The binder, an antibody Fv, covered a mostly helical surface of a TusE/DsrC/DsvC family sulfur relay protein from Pseudomonadota, where exposed aromatic rings and prolines lay among charged and polar side chains.

Target sequence: MNIALITQPAAGDISDWFDADGFFAEPPLWERQVAVRIALEEGIPVLTPKHWEVIDHVRSHYFALGSLPVMRLICRATGLDRHKAHKLFSSGKILWRVAGLPNPGGEAAAYMN

Starting design: VH: EVQLVQSGAEVKKPGSSVKVSCKASGYNLTYDSIHWVRQAPGQGLEWIGEIFLNYGYEKYNQKFKDRATLTVDKSTSTAYMELSSLRSEDTAVYYCARLDLRDYDAKLDVWGQGTLVTVSS VL: DIQMTQSPSSVSASVGDRVTITCKASQSIHFFLAWYQQKPGKSPKLLIYKAGNLQSGVPSRFSDSGSGTDFTLTISSLQPEDFATYFCQQWFHSPWTFGGGTKVEIK

Backbone model:
């Protein structure tokens, strides 16, 4: 990943932030401003406090267990039902990308939708 | 429970380098990062950078990028901040502070005691 | 860089007074702001994180408000241990930046 692309002031194509499968290439480079920028590209113009709570849960789970939590666990931890969770993030892949987490491998990626 | 203990005060001449250590008990090497912040006498706080303990990745304030080096020794649970080409305006108390990457709130909740670095001829 | 402008730079107050400190960001930081307390010769102590969340062990007389660019720390009834310097800090975008500080002094 090119750090200069993340720190540049001008808006631009963020495709270089991701690997060939569409996952964030360098998890340690993630910060809140990066998440906001990814969310805009995914059609989420505003990250509300509940969006951030979900992102935090997914990041915390990943750093503890090395895997993506299933949607049921996310809903339980954040007090959401599935309909509300889908309104925040329309797919698991979108959530994982906004959370700046690395490629989970092909099998796990198949379960993100 | 995380505690951060920093190395002792140093007196340095202009043009030299200083290396401050930050030893932790209770680090979670998988989830913790160490931030470095300095405070000149009677002044505010200035962020120098961050190092991720597990990944060995560093992020720097552009102001310090050419002079600061952050490292970690996992075997001793010790982070280091080295600042080169010292000037009198680098006189400050240097702090390390812990961030738990699992904590969405990204708070600097544990701080070292500070290391006074004095740069004078 | 996001500039954090803090005011006032100092305030003289008596025990029991209400003290208000403001912090303004040069661009929106949403709610990614923290407040710290620092006493002479000591490390900063986290008081409030993510606008409105008190750190464990911090008395309820401390509160904050705001989002976006304008933030306020309030001490509802000043106590003797509250005489210190207070800093805001944003963690939305690198470099993380701090306000210049507000020294709360005995009147």
């Amino acid at each position: 990943m090119n750090i200069a692309l993340i720190t540049q002031p001008a808006a631009g194509d963020i495709s270089d932030w991701f690997d060939a499968d569409g996952f964030f290439a360098e998890p340690p480079l993630w910060e809140r401003q990066v998440a906001v920028r990814i969310a805009l590209e995914e059609g989420i113009p505003v990250l509300t406090p509940k969006h951030w709570e979900v992102i935090d849960h997914v990041r915390s789970h990943y750093f503890a267990l090395g895997s993506l939590p299933v949607m049921r666990l996310i809903c339980r931890a954040t007090g959401l039902d599935r309909h509300k969770a889908h309104k925040l993030f329309s797919s698991g892949k979108i959530l994982w990308r906004v959370a700046g987490l690395p490629n989970p491998g092909g099998e796990a990626a198949a379960y993100m939708n | 429970e995380v505690q951060l203990v920093q190395s002792g005060a140093e007196v340095k001449k202009p043009g030299s380098s200083v290396k401050v250590s930050c030893k932790a008990s209770g680090y979670n090497l998988t989830y913790d990062s160490i931030h470095w912040v300095r405070q000149a006498p009677g002044q505010g706080l200035e962020w120098i950078g961050e190092i991720f303990l597990n990944y060995g990745y560093e992020k720097y304030n552009q102001k310090f990028k050419d002079r600061a080096t952050l490292t970690v020794d996992k075997s001793t649970s010790t982070a280091y901040m080295e600042l080169s080409s010292l000037r009198s305006e680098d006189t400050a108390v240097y702090y390390c502070a812990r961030l738990d990457l699992r904590d969405y709130d990204a708070k600097l909740d544990v701080w070292g005691q500070g290391t006074l670095v004095t740069v004078s001829s | 860089d996001i500039q954090m402008t803090q005011s006032p730079s100092s305030v003289s107050a008596s025990v029991g007074d209400r003290v208000t400190i403001t912090c303004k960001a040069s661009q929106s930081i949403h709610f990614f702001l923290a407040w710290y307390q620092q006493k002479p010769g000591k490390s900063p102590k986290l008081l409030i994180y993510k606008a409105g969340n008190l750190q464990s062990g911090v008395p309820s007389r401390f509160s904050d408000s705001g989002s976006g660019t304008d933030f306020t720390l309030t001490i509802s009834s000043l106590q003797p241990e509250d005489f210190a310097t207070y800093f805001c800090q944003q963690w939305f975008h690198s470099p993380w930046t701090f306000g210049g500080g507000t020294k709360v002094e005995i009147k």

All structures and binding outcomes were computed, and none was measured experimentally. Numbering is sequential along each chain, with VH and VL marking the binder's heavy and light variable domains. Each mutant was made from, and compared with, the best design so far.

## Mutant 1: VH F52R

With VH F52R introduced, predicted affinity for the target fell. The CDR-H2 phenylalanine had rested on target P28, and the mutant could not be placed reliably. Aromatic faces pair well with proline rings, a fit that flexible, charged arginine probably lacked.

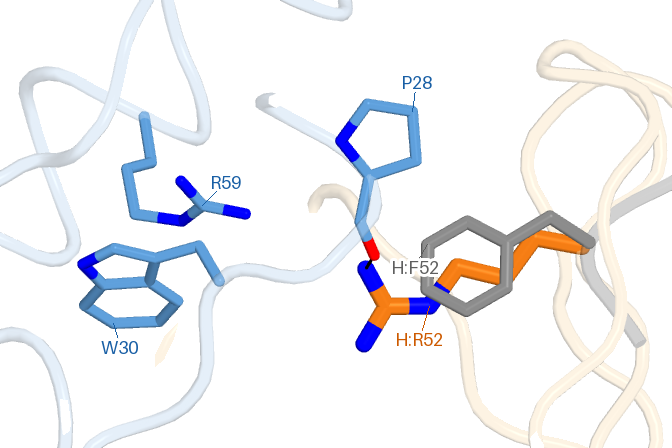
VH F52R beside target P28, W30 and R59, with the old side chain gray, the new one orange and target residues blue. Each close-up shows one of several predicted models, with close polar atoms joined by dashes; only those that persist from model to model count as bonds in the text.

## Mutant 2: VH R102T

When VH R102T was made, the binder was predicted to bind worse. The CDR-H3 arginine had lain against target F63. The mutant's placement was uncertain, but threonine branches close to the backbone and may have suited this loop poorly.

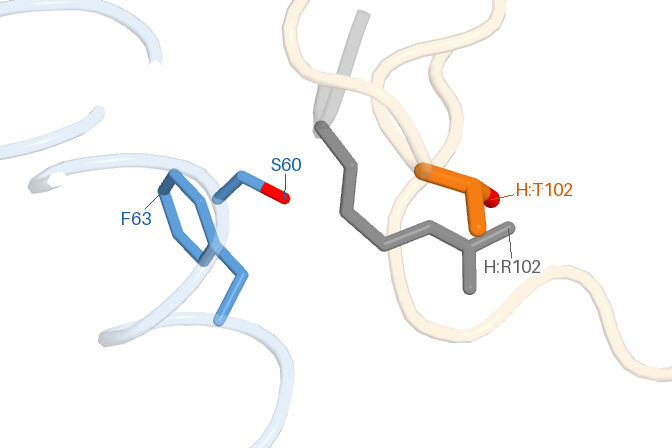
VH R102T, overlaid on the earlier pose, with target S60 and F63.

## Mutant 3: VH K59Y

Predicted binding went down with VH K59Y. The CDR-H2 lysine had touched target L29 and formed a salt bridge with target E31. No dependable pose emerged for the mutant, perhaps because bulky, neutral tyrosine could not replace the charged tip.

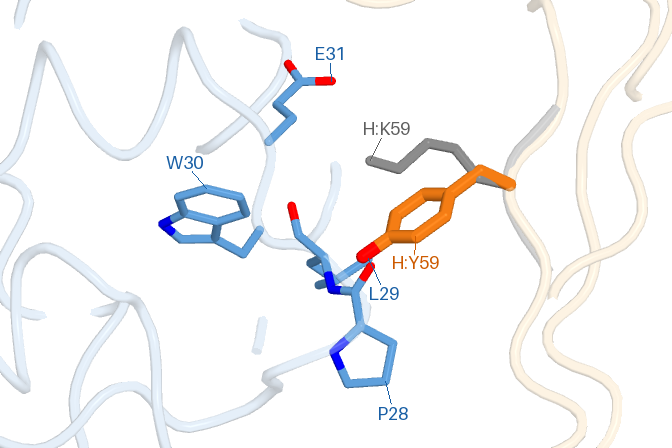
VH K59Y, overlaid on the earlier pose, with target P28, L29, W30 and E31.

## Mutant 4: VL F32V

VL F32V registered a drop in predicted affinity. The CDR-L1 ring had packed against target R32 and W52, and the mutant's binding mode was unresolved. Valine, though also hydrophobic, was probably too short to span both partners.

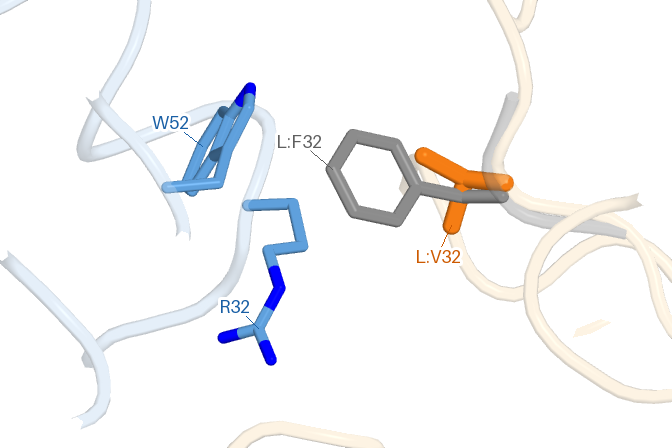
VL F32V, overlaid on the earlier pose, with target R32 and W52.

## Mutant 5: VL F92N

With VL F92N introduced, computed affinity fell. The CDR-L3 phenylalanine had covered target R32, Q33 and V36, with a backbone-to-backbone hydrogen bond to Q33. The mutant had no reliable pose. Asparagine offers the same backbone groups, so the missing ring was the likelier cause.

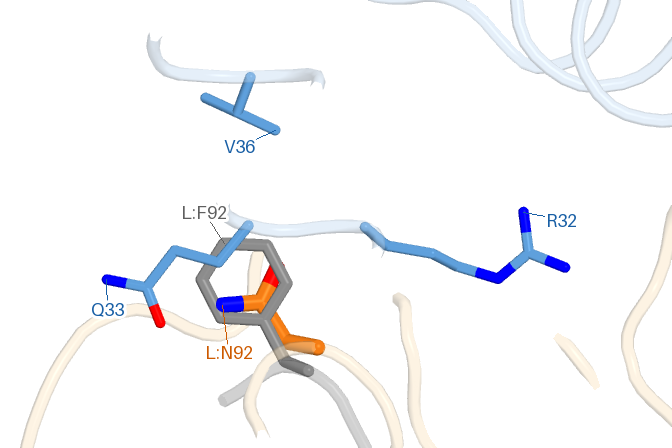
VL F92N with target R32, Q33 and V36.

## Mutant 6: VH D105P

Once VH D105P was made, the binder was expected to bind worse. This CDR-H3 aspartate had no consistent target contact, so contacts did not explain the decline or the mutant's uncertain placement. Proline may have distorted the loop. The starting design remained the best design so far.

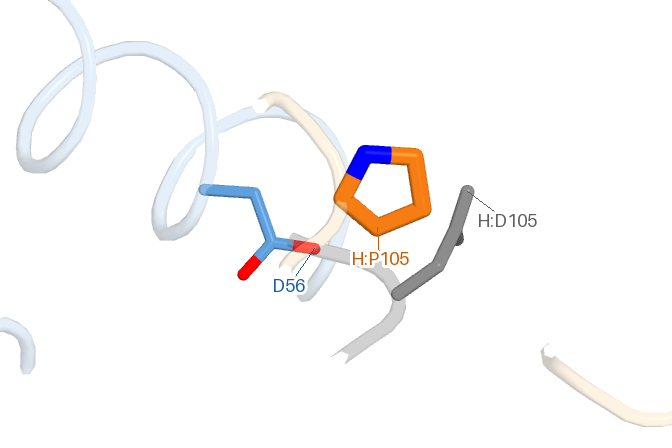
VH D105P with target D56.

## Mutant 7: VL H30V

Predicted binding went up with VL H30V, and the mutation was carried forward. The CDR-L1 histidine had grazed target V36, whereas valine grazed target W52. Elsewhere, VH K59 gained a hydrogen bond to the backbone of target P28. The faint local contacts explained little, so the benefit may have been indirect.

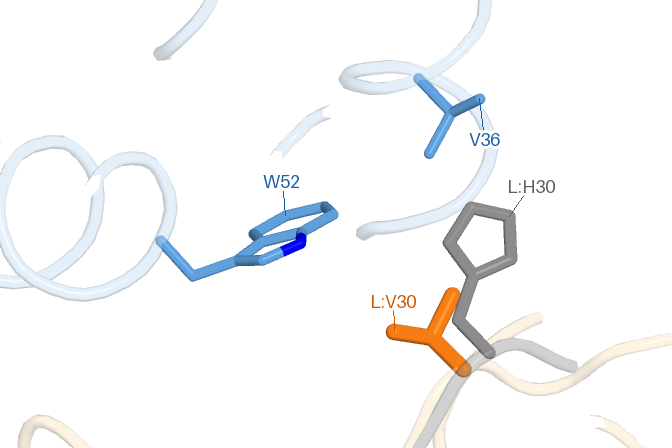
VL H30V with target V36 and W52.

## Mutant 8: VL F92K

VL F92K registered a large drop in predicted affinity and was not kept. It removed the ring covering target R32, Q33 and V36, leaving no trustworthy pose. Beyond the lost packing, lysine may have been repelled by the positive charge of target R32.

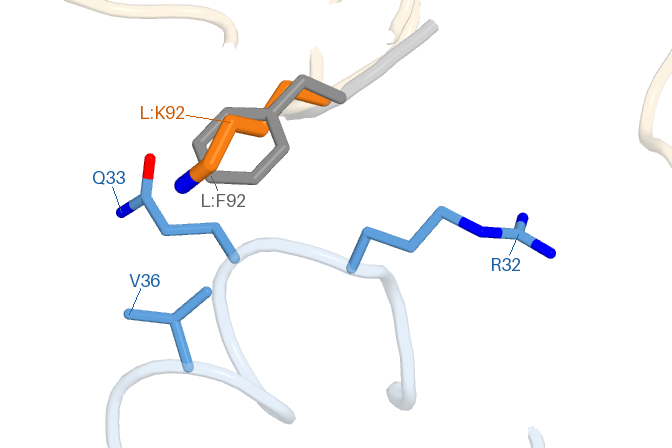
VL F92K, overlaid on the earlier pose, with target R32, Q33 and V36.

## Mutant 9: VH Y104I

With VH Y104I introduced, predicted affinity rose, and the mutation was retained. The CDR-H3 tyrosine had contacted target D56, H57 and S60 and hydrogen-bonded to H57. Isoleucine kept only the packing against D56 and H57, suggesting that a compact fit on this helix mattered more than the hydrogen bond.

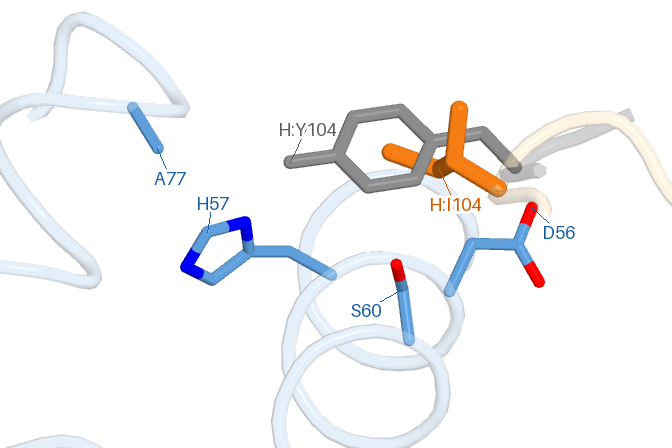
VH Y104I with target D56, H57, S60 and A77.

## Mutant 10: VL W91D

When VL W91D was made, the binder was predicted to bind better, and it became the best design so far. The CDR-L3 tryptophan had leaned on target R32, which aspartate only brushed. A negative charge near that arginine may have helped, although no salt bridge was seen.

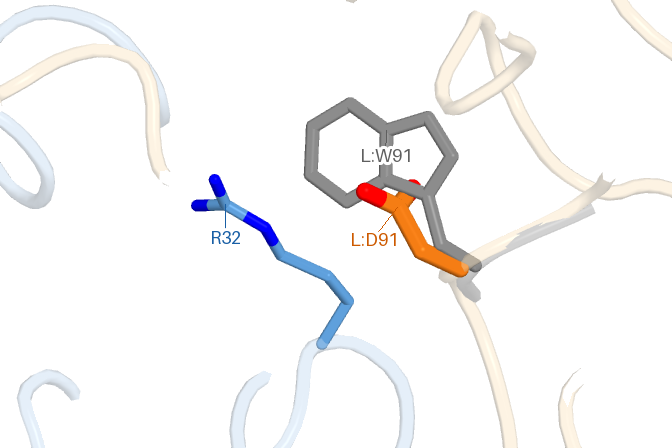
VL W91D with target R32.

## Mutant 11: VH F52P

Modelled binding went down with VH F52P, which was set aside. Phenylalanine had sat against target P28, whereas proline made no lasting contact. The binder shifted, and VL S94 lost its hydrogen bond to target E31. As with arginine here, removing the ring appeared to cost an anchor.

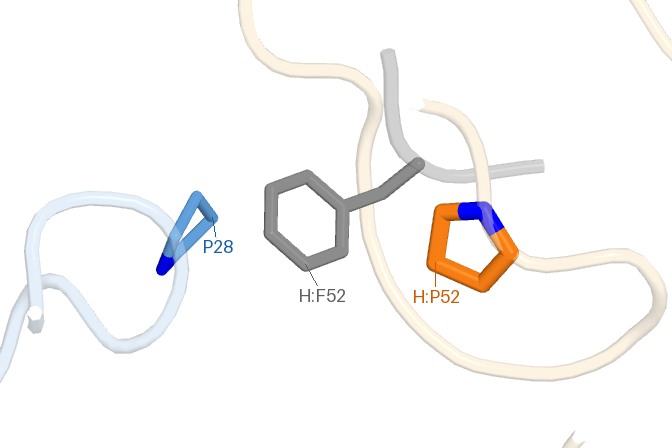
VH F52P with target P28.

## Mutant 12: VH Y57R, K59E and L101I

Together, VH Y57R, K59E and L101I registered a steep fall in predicted affinity, and none was kept. At VH 57, arginine still touched target P28 and replaced tyrosine's packing against target E26 with a salt bridge. Both residues at VH 101 contacted target F63.

VH K59 had touched target I3 and L29 and hydrogen-bonded to the backbone of target W30, whereas glutamate brought a negative charge close to target E31. The pose moved, and the hydrogen bond from VL S94 to target E31 disappeared. Repulsion was a plausible cause, but no mutation was tested alone.

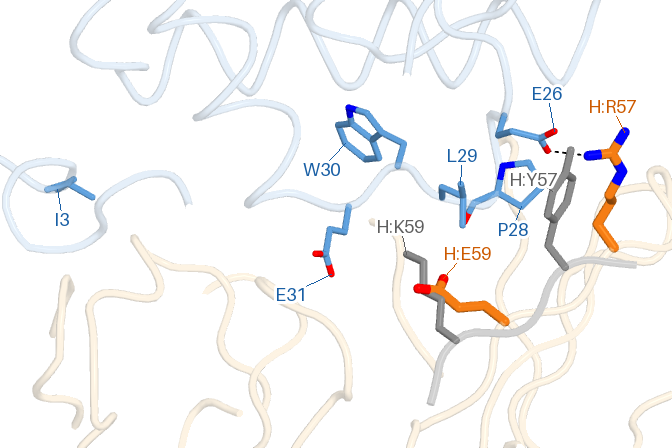
VH K59E and Y57R with target I3, E26, P28, L29, W30 and E31.

## Mutant 13: VH Y31D, VH R102S and VL H93Q

With VH Y31D, VH R102S and VL H93Q introduced, computed affinity rose, and all three were carried forward. In CDR-H1, aspartate packed against target F63, which tyrosine had only skimmed. Serine preserved arginine's backbone hydrogen bond to target S60 and its contacts with target F63 and A64. Glutamine stayed against target Q33 but lacked histidine's hydrogen bonds to target E31 and Q33. The gain could not be assigned to any one mutation.

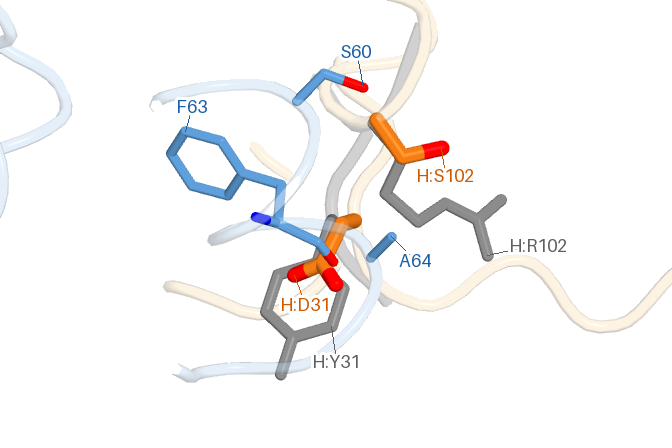
VH R102S and Y31D with target S60, F63 and A64.

## Mutant 14: VL F32N

Once VL F32N was made, the binder was expected to bind far worse, so phenylalanine stayed. Without the ring against target R32 and W52, the complex could not be modelled with confidence. Alongside the valine result, this suggested a need for a large nonpolar surface.

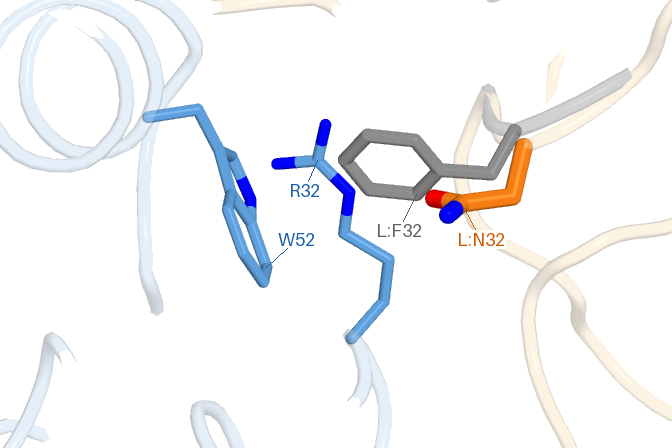
VL F32N, overlaid on the earlier pose, with target R32 and W52.

## Mutant 15: VH D31G

Predicted binding stayed about level with VH D31G, and aspartate was retained. Its packing against target F63 dwindled to a marginal touch with glycine, implying that this side chain contributed little.

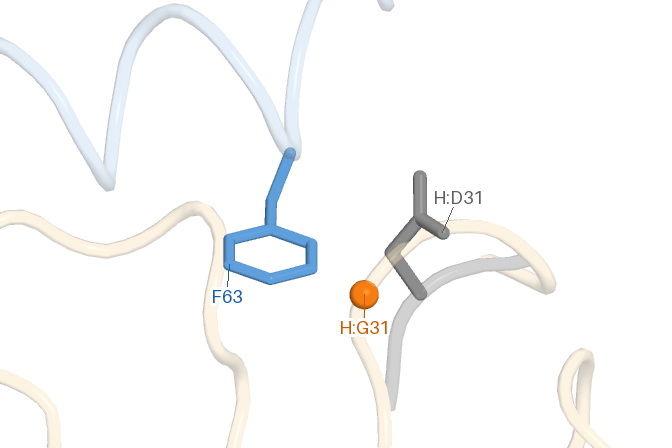
VH D31G with target F63.

## Mutant 16: VH I104G

VH I104G registered a decline in predicted affinity and was dropped. Isoleucine had lain along target D56, H57 and S60 in the best design so far, whereas glycine made only a backbone hydrogen bond to S60. That bond apparently could not offset the lost packing, and glycine may also have loosened the loop.

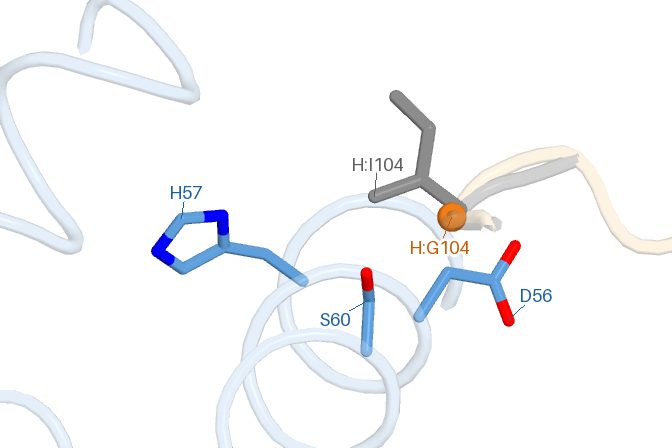
VH I104G with target D56, H57 and S60.

## Mutant 17: VL F31T, F92H and P95Y

With VL F31T, F92H and P95Y introduced, predicted affinity fell sharply, and none was adopted. VL F31 had covered target P49 and W52, and VL F92 had covered target R32, Q33 and V36, while VL P95 had no regular partner. The mutant found no convincing pose. Losing both phenylalanines probably hurt, and replacing proline may have reshaped CDR-L3, but the effects could not be separated.

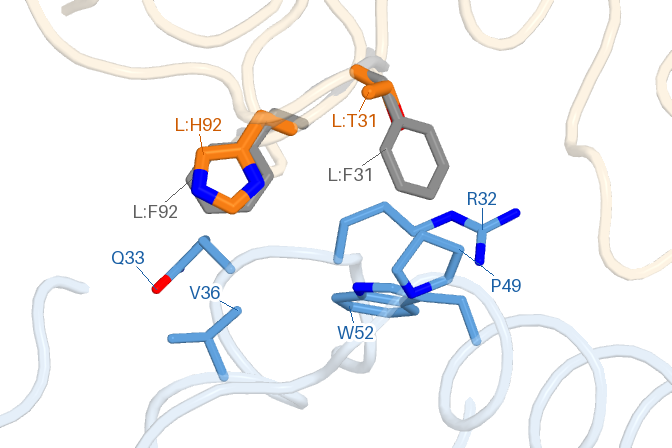
VL F92H and F31T, overlaid on the earlier pose, with target R32, Q33, V36, P49 and W52.

## The final design and the target's preferences

Mutant 13 was the best design overall and was predicted to bind far better than the start, with a confidently modelled interface. It carried VH Y31D, R102S and Y104I, together with VL H30V, W91D and H93Q.

Final design: VH: EVQLVQSGAEVKKPGSSVKVSCKASGYNLTDDSIHWVRQAPGQGLEWIGEIFLNYGYEKYNQKFKDRATLTVDKSTSTAYMELSSLRSEDTAVYYCARLDLSDIDAKLDVWGQGTLVTVSS VL: DIQMTQSPSSVSASVGDRVTITCKASQSIVFFLAWYQQKPGKSPKLLIYKAGNLQSGVPSRFSDSGSGTDFTLTISSLQPEDFATYFCQQDFQSPWTFGGGTKVEIK

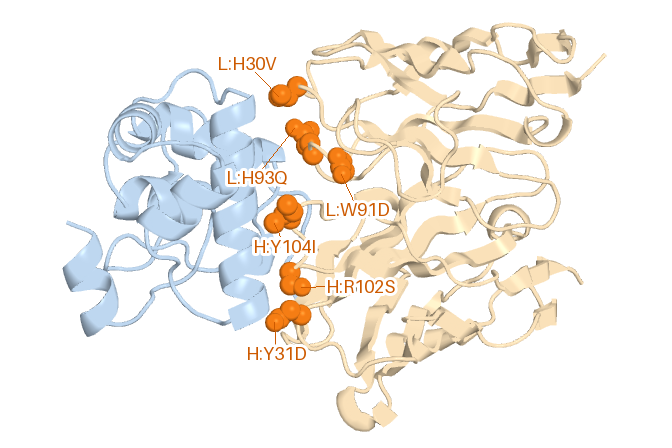
The final complex, with the target pale blue, the binder pale orange and side chains that differ from the start as orange spheres.

The predictions favored aromatic rings as anchors: VH F52 on target P28, VL F32 on target R32 and W52, and VL F92 across target R32, Q33 and V36. VL F31, VH Y55 and VH Y57 added aromatic contacts, though none was tested alone. At VH 104, facing target D56, H57 and S60, medium-sized aliphatic isoleucine was preferred to both tyrosine and glycine.

Among polar positions, the predictions favored lysine at VH 59, which in the final design hydrogen-bonded to the backbone of target P28 and W30, and aspartate over tryptophan at VL 91, near target R32. VL S94 supplied hydrogen bonds to target E31. At the margins, valine was preferred to histidine at VL 30, and VH 31 needed little side chain. VH 102 accepted serine in combination with other mutations, although threonine alone was disfavored.

The changes to avoid, by these predictions, were replacing the anchoring rings with smaller or charged side chains, putting proline at VH 105 and, less certainly, placing a positive charge at VL 92 beside target R32 or a negative one at VH 59 beside target E31.